Q: A valine on the target's surface sits against the first and second helices of a 79-residue minibinder. The target is the KfrA N-terminal DNA-binding domain-containing protein from Salinivibrio.

Target sequence: MSYQAELARALKVLDAKGQTVTVAKVKAQLTTQVPLPLIIQAVKSAKANTPLPEMPSDDARLSDAERISQLEQQVAELSERLATLETQHLNR

Starting binder: SIEERILRANKAIAAALAQDAIDFAREKRGGGEKGAREVRRMLRDLTRMLRDHMRRNRVPDSISEETLRYFFSLIKAAQ

Computed backbone of the complex, before any changes:
């Protein structure tokens, strides 16, 4: 279930109970780990009576692992480029 | 600097949580000891959530401490 869907469900539950929307109450309704900034955004949107903004999905959590791998590859590429430059300096 | 950006981002989160706590405390005025207990529980929960957020994001301890100090200063100023 995406963060947006989980947060929307939590807000609907609070509304059905007639409870005031707070960060702590939304957090208590969540069944998954949702980053705190997203919870804050959801509460702010609910208080402003505006739609929830688009948020990263659970697929974005898996994509975070891919982003870390991409960063590690970029570090490896930069290290290789540095080594090449060092070799060119020595060979000249 | 990266440290200034990290501090700024976490202060923004702290301010949002502090406002939530301030609004809750105002709602619970006149609720006696029960209302006061609910406010203290809310503050404890929000403090834990803020600490957990900064720990998960590997925020340096000095920035975490300053952010928490800022959080409580906002709440104290609203009393």
């Amino acid at each position: 279930m995406s963060y947006q869907a989980e947060l929307a469900r939590a807000l609907k539950v609070l509304d059905a109970k007639g409870q005031t929307v707070t960060v702590a109450k939304v957090k208590a309704q969540l069944t998954t780990q949702v980053p705190l900034p997203l919870i804050i955004q959801a509460v702010k949107s609910a208080k402003a009576n505006t739609p929830l903004p688009e948020m990263p999905s659970d697929d974005a959590r898996l994509s975070d692992a891919e982003r870390i791998s991409q960063l590690e590859q970029q570090v490896a590429e930069l290290s290789e480029r540095l080594a090449t430059l060092e070799t060119q300096h020595l060979n000249r | 600097s990266i440290e200034e950006r990290i501090l700024r981002a976490n202060k923004a989160i702290a301010a949002a949580l502090a406002q939530d706590a301030i609004d809750f405390a105002r709602e619970k005025r006149g609720g006696g000891e029960k209302g006061a207990r609910e406010v203290r529980r809310m503050l404890r929960d929000l403090t834990r959530m803020l600490r957990d957020h900064m720990r998960r994001n590997r925020v340096p301890d000095s920035i975490s401490e300053e952010t928490l100090r800022y959080f409580f200063s906002l709440i104290k100023a609203a009393q």

What surrounds that valine?

A: All structures and binding outcomes here are computational estimates, and none has been measured. The valine is target Val23, touched by binder Leu17 and Asp20 from helix 1 and Leu46 and Met49 from helix 2. Nearby, target Leu36, Pro37 and Ile40 offer more nonpolar surface. Each mutant is compared with the parent sequence, meaning the best binder so far.

Q: What does p.Asp20Phe + p.Arg56Trp do?

A: Binder Asp20 touches target Thr22, hydrogen-bonds to the Val23 backbone and forms a salt bridge with Lys47. Binder Arg56, in helix 2, grazes target Gln33. Computed binding goes down sharply, with no reliable bound arrangement. Phenylalanine cannot make aspartate's polar bonds, though the tryptophan may also contribute.

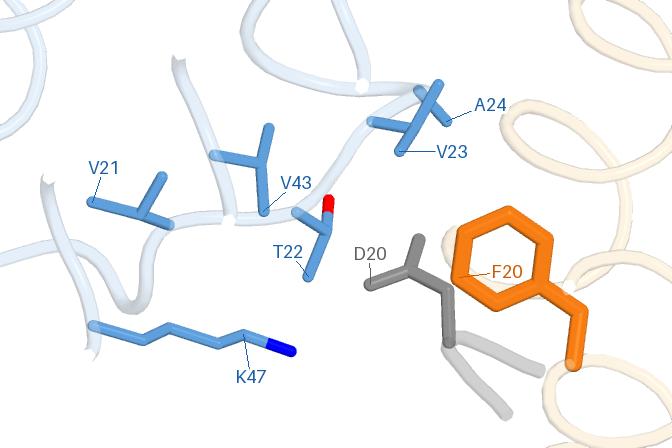
The p.Asp20Phe site, with the old side chain gray, the new one orange, and target residues including Thr22, Val23 and Lys47 blue. The close-ups each come from a single predicted structure, whose polar contacts are dashed; the description keeps to bonds found in a majority of the models.

Q: And p.Ile13Leu + p.His53Met?

A: Binder Ile13, in helix 1, rests against target Leu36 and Ile40, while binder His53, in helix 2, meets target Leu36 and Pro37. The pair is predicted to weaken binding greatly. The binder's placement becomes uncertain, suggesting that this patch needs particular shapes as well as nonpolar character.

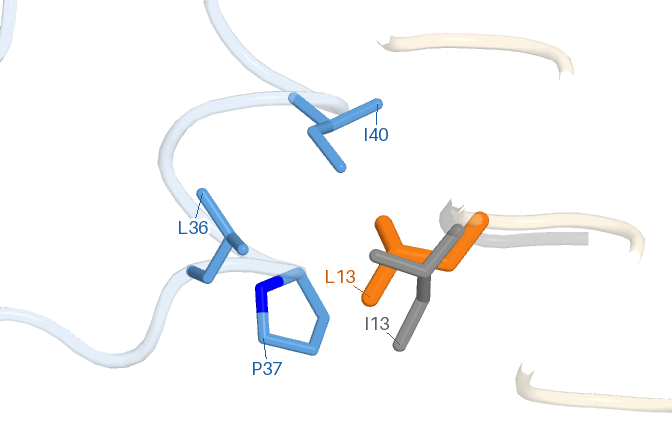
The p.Ile13Leu site beside target Leu36, Pro37 and Ile40.

Q: What about p.Ala16Tyr + p.Asp20Glu?

A: In helix 1, Ala16 reaches only target Ile40, and Asp20 holds target Val23 and Lys47. Computed binding goes up, and this mutant becomes the parent sequence. Tyr16 spans target Val23, Ile40, Lys44 and Leu78, while Glu20 hydrogen-bonds to the backbones of target Val23 and Ala24. The binder shifts, giving up its salt bridges to target Lys47 and some Leu17 packing, but bringing helix 1 against target Ile68, Leu71 and Leu78. The ring plausibly fills empty space and the longer acid reaches further, though their contributions cannot be separated.

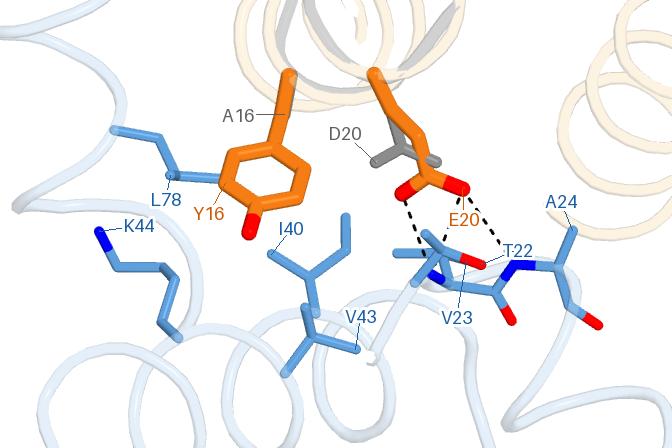
The p.Ala16Tyr + p.Asp20Glu sites with target Val23, Ala24, Ile40, Lys44 and Leu78.

Q: How does p.Arg56Asp + p.Leu74Val fare?

A: Binder Arg56 now lies against target Gln33 and hydrogen-bonds to it; Leu74, in binder helix 3, has no lasting target contact. Predicted binding is much weaker. Neither new residue engages the target, and the binder moves, losing helix 1 contacts with target Ile68 and Glu72. Aspartate may be too short for Gln33, or valine may disturb the binder's fold.

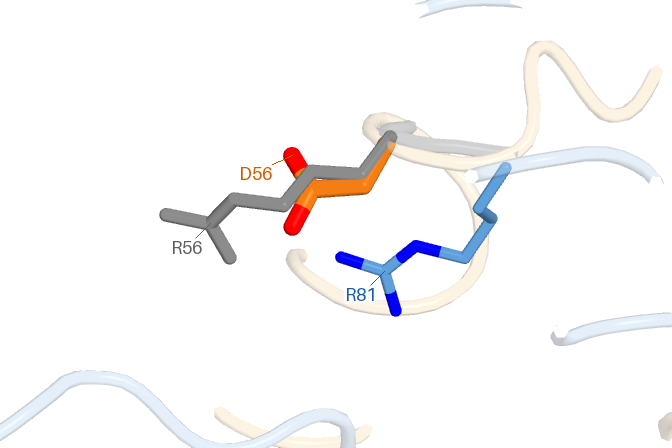
The p.Arg56Asp site, shown with target Arg81.

Q: What happens with p.Ile6Glu + p.Arg56Phe?

A: Ile6, early in helix 1, touches target Ile68, and Arg56 bonds to target Gln33. Computed binding goes far down, and no dependable complex emerges. Either a charge at a nonpolar contact or the removal of a hydrogen-bond donor could be responsible.

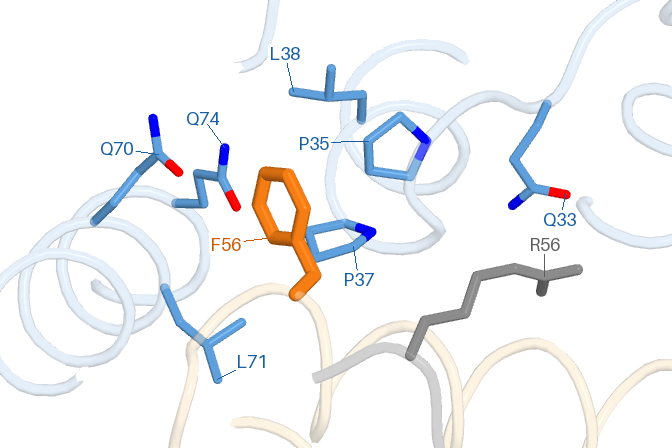
The p.Arg56Phe site with target Gln33, Pro35, Pro37 and Leu71.

Q: And p.Glu3Pro + p.Met42Thr?

A: Glu3, at the start of helix 1, makes no regular target contact, while Met42 in helix 2 leans on target Ala24. This mutant is predicted to strengthen binding, and both replacements carry forward. Pro3 stays off the target and Thr42 only brushes Ala24, but binder Leu46 now meets target Val23 and Ala24, and binder Leu17 regains target Leu36. A smaller residue at 42 may let helix 2 settle closer, and proline often suits a helix's first turn.

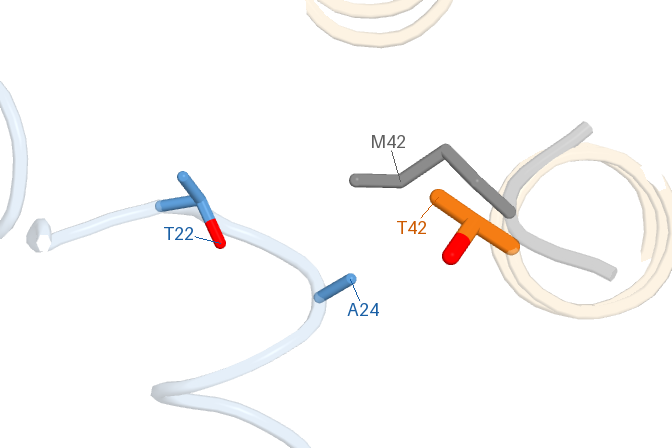
The p.Met42Thr site beside target Thr22 and Ala24.

Q: What follows from p.Glu20Asp + p.Glu66Arg?

A: Binder Glu20 bonds to the target backbone at Val23 and Ala24; Glu66 in helix 3 has no stable target partner. Computed binding goes down steeply. Asp20 keeps the Val23 bond but loses Ala24, probably for lack of reach. New contacts from binder Phe24 and Glu27 to target Lys25 do not compensate.

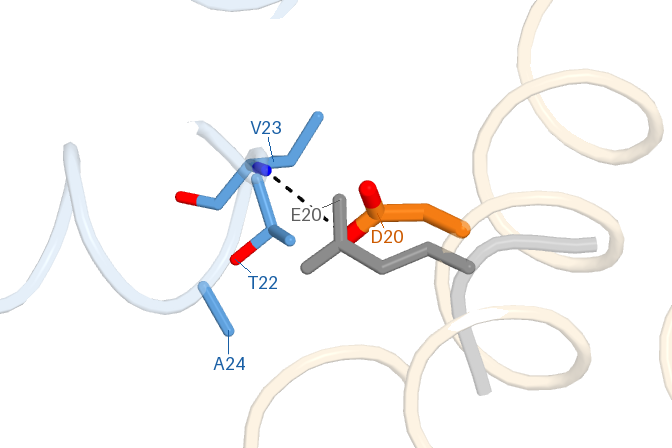
The p.Glu20Asp site with target Thr22, Val23 and Ala24.

Q: What if the pairing is p.Glu20Asp + p.Val39Ala?

A: Glu20 starts with the same backbone bonds, and Val39 in binder helix 2 has no consistent target contact. Again, predicted binding weakens greatly. Asp20 misses target Ala24, and binder Arg56 loses its bond to target Gln33. The recurrence implicates the shorter acid, although it never appears alone.

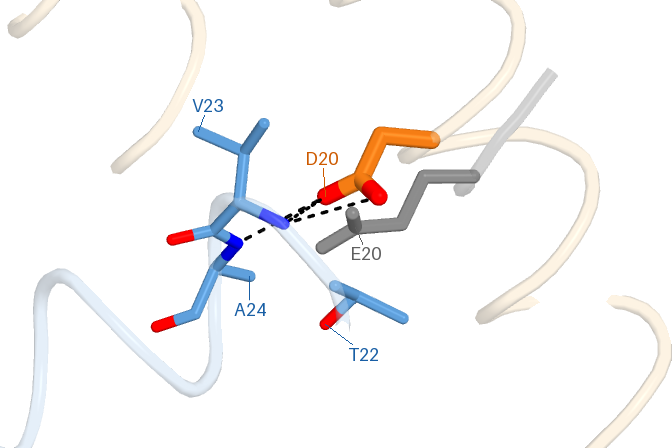
Target Thr22, Val23 and Ala24 around the p.Glu20Asp site.

Q: How about p.Arg8Ile + p.Ile13Val?

A: In helix 1, Arg8 skims target Ser79, and Ile13 contacts target Leu36, Ile40 and Val75. Computed binding is essentially unchanged, so the parent sequence stays. Ile8 lightly touches target Ser79 and Leu82, while Val13 keeps Leu36 and Ile40 but loses Val75. Binder Leu46 also loses its packing. Valine, branched like isoleucine, may preserve the shape that matters at 13.

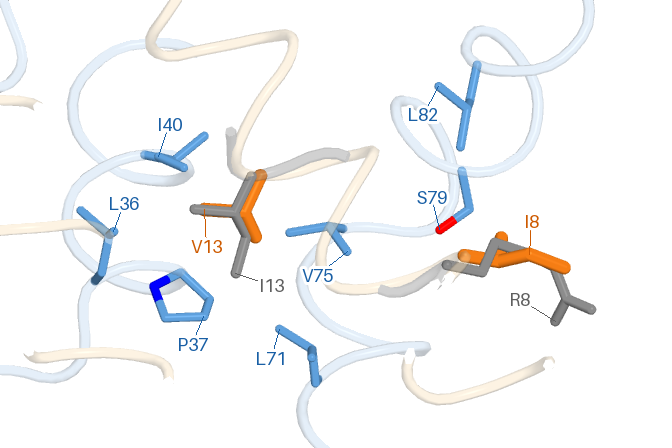
The p.Arg8Ile + p.Ile13Val sites with target Leu36, Ile40, Val75, Ser79 and Leu82.

Q: What does p.Arg8Lys + p.Leu17Phe give?

A: Binder Arg8 has only its glancing contact with target Ser79, whereas Leu17 nestles against target Val23 and Leu36. The mutant is predicted to weaken binding severely. Its position on the target is unresolved, perhaps because the rigid ring crowds a space that fits leucine.

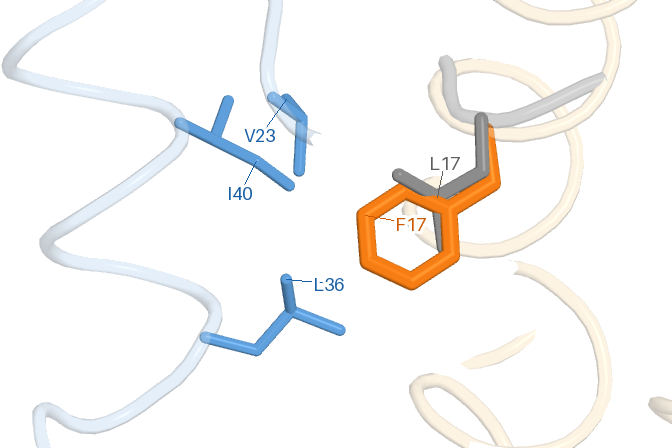
The p.Leu17Phe site among target Val23, Leu36 and Ile40.

Q: And p.Tyr16Ser + p.Met49Gln?

A: Binder Tyr16 covers target Val23, Ile40, Lys44 and Leu78, and binder Met49 lies along target Val23 and Lys27. Computed binding goes down a long way. Ser16 retains only Ile40 and Gln49 only Lys27, and the binder shifts, losing target Ile68 and Leu71. Both polar replacements give up packing around Val23, a likely cost.

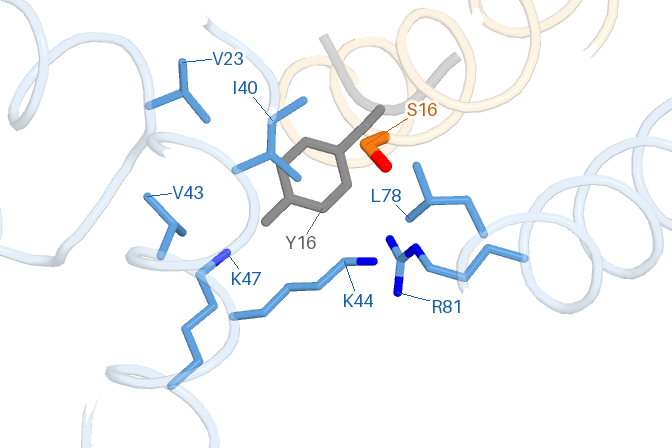
The p.Tyr16Ser site with target Val23, Ile40, Lys44 and Leu78.

Q: What comes of p.Ile13Lys + p.Glu20Asp?

A: Ile13 sits among target Leu36, Ile40 and Val75, and Glu20 grips the target backbone. Much weaker binding is predicted, without a trustworthy docking arrangement. Placing a charge in that nonpolar patch probably compounds the shorter acid's disadvantage.

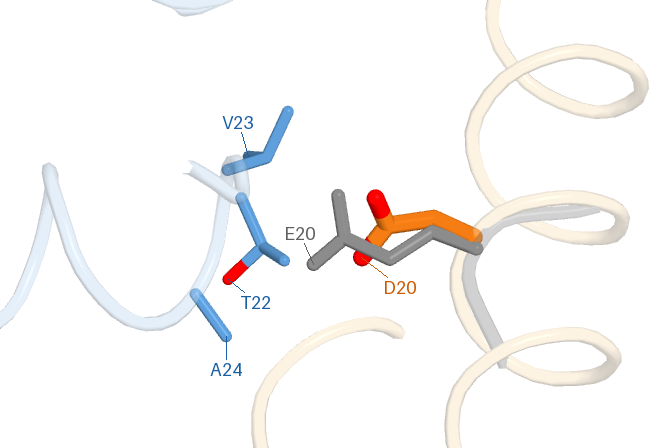
The p.Glu20Asp replacement near target Thr22, Val23 and Ala24.

Q: How does p.Leu46Ser + p.Arg56Gln compare?

A: From helix 2, Leu46 covers target Val23 and Ala24, and Arg56 engages target Gln33. Computed binding goes down markedly. Gln56 still hydrogen-bonds to Gln33, but Ser46 no longer holds the target. Binder Leu17 loses target Leu36, and binder Glu20 its bond to target Ala24, so the leucine at 46 may support neighbouring contacts too.

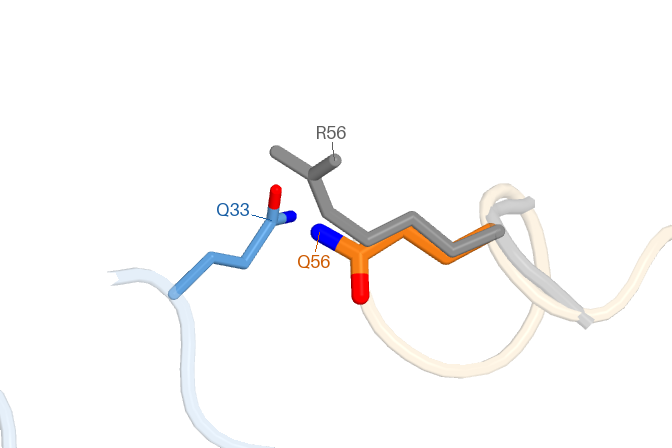
The p.Arg56Gln site beside target Gln33.

Q: What about p.Lys11Phe + p.Tyr16Trp?

A: Lys11 in helix 1 just reaches target Leu82, while Tyr16 lies between target Val23, Ile40, Lys44 and Leu78. These replacements are predicted to weaken binding greatly, leaving no well-defined complex. Tryptophan may be too bulky here, though an effect of Phe11 cannot be excluded.

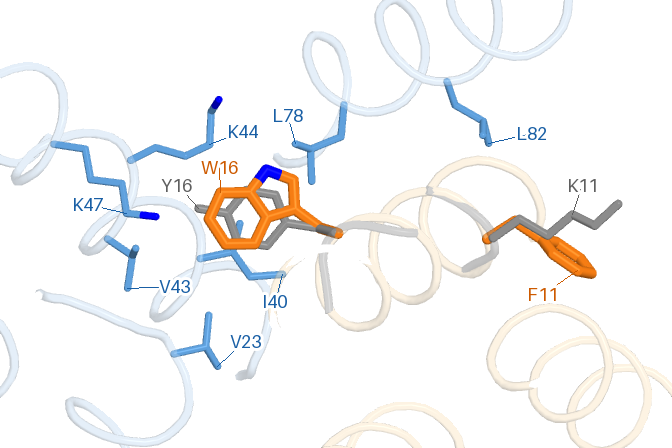
The p.Lys11Phe + p.Tyr16Trp sites with target Val23, Ile40, Lys44, Leu78 and Leu82.

Q: And p.Tyr16Thr + p.Glu20Leu?

A: Tyr16 supplies that same broad packing, and Glu20 bonds to target Val23 and Ala24. Computed binding goes down heavily, and the binder cannot be placed with confidence. Threonine lacks the ring's reach and leucine's side chain cannot hydrogen-bond, so both plausibly contribute.

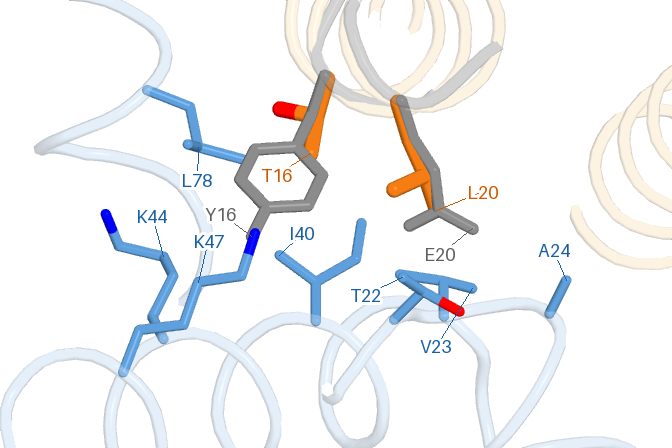
The p.Tyr16Thr + p.Glu20Leu sites with target Thr22, Val23, Ala24, Ile40 and Lys44.

Q: What happens with p.Arg8Lys + p.Thr67Val?

A: Binder Arg8 grazes target Ser79, and Thr67 in helix 3 has no persistent target contact. Computed binding goes up, making this the parent sequence. Lys8 still only grazes Ser79 and Val67 stays off the target, while the start of helix 1 loses contacts with target Ile68 and Ser69. The contacts do not explain the gain. Lys8 is evidently tolerated here, which points to Phe17 as the likelier problem in its earlier pairing.

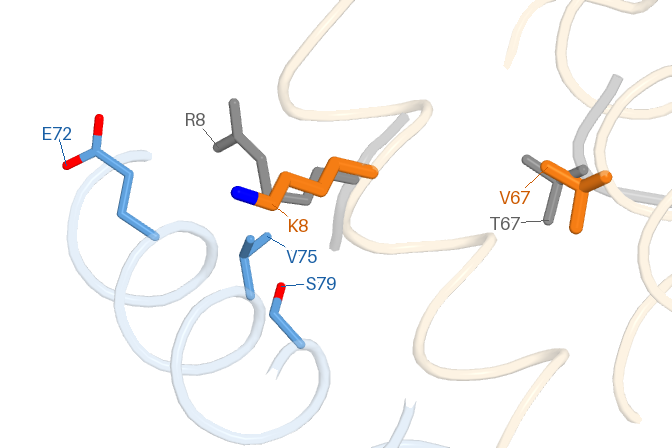
The p.Arg8Lys + p.Thr67Val sites, shown with target Glu72, Val75 and Ser79.

Q: How does p.Arg26Val + p.Ala78Leu fare?

A: Neither binder Arg26 in helix 1 nor Ala78 in helix 3 keeps contact with the target. The pair is predicted to weaken binding sharply. The new residues make no lasting contact either, yet the binder shifts and its Leu17 loses target Leu36. An indirect effect on the fold is possible, but the contacts leave the cause unclear.

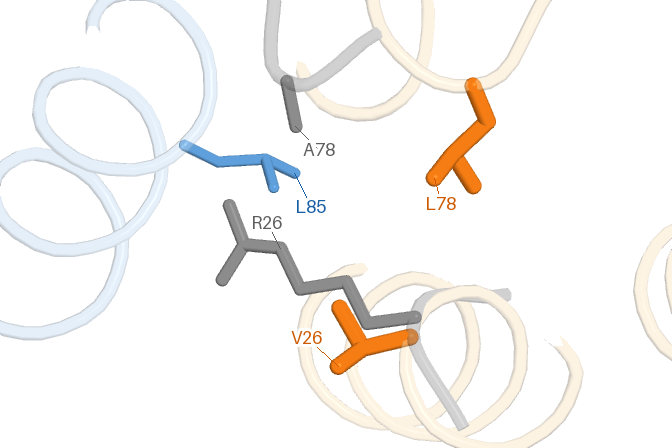
The p.Arg26Val + p.Ala78Leu sites, shown with target Leu85.

Q: Which design is best overall?

A: It carries p.Glu3Pro + p.Arg8Lys + p.Ala16Tyr + p.Asp20Glu + p.Met42Thr + p.Thr67Val. Its predicted binding is far stronger than the starting binder's, and its interface is modelled with confidence.

Final binder: SIPERILKANKAIAAYLAQEAIDFAREKRGGGEKGAREVRRTLRDLTRMLRDHMRRNRVPDSISEEVLRYFFSLIKAAQ

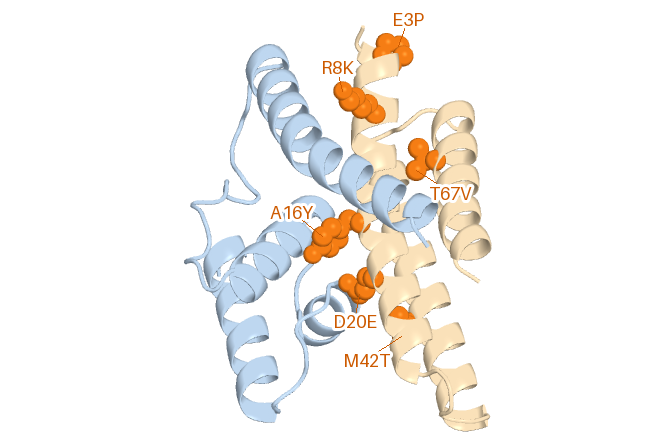
The whole final complex, with the target pale blue, the binder pale orange and side chains that differ from the start as orange spheres.

Q: What does this target want from a binder?

A: The predictions favor nonpolar cover around target Val23, Leu36 and Ile40. On the binder, that means a branched isoleucine or perhaps valine at 13, tyrosine at 16, leucines at 17 and 46, and methionine at 49, with His53 against target Leu36 and Pro37. They also favor glutamate at 20, long enough to bond to the target backbone at both Val23 and Ala24.

Around this core, binder Arg56 bonds to target Gln33. Binder Arg5, Ala12, Ala15 and Tyr70 meet target Glu72, Leu78, Leu82 and Glu86, respectively.

Because replacements come in pairs, advice on single positions is an inference. With that limit, the predictions argue against shortening or removing the acid at binder position 20, shrinking or enlarging the ring at 16, adding bulk at 17, putting charged or polar side chains at 13, 46 or 49, and giving up the arginine at 56.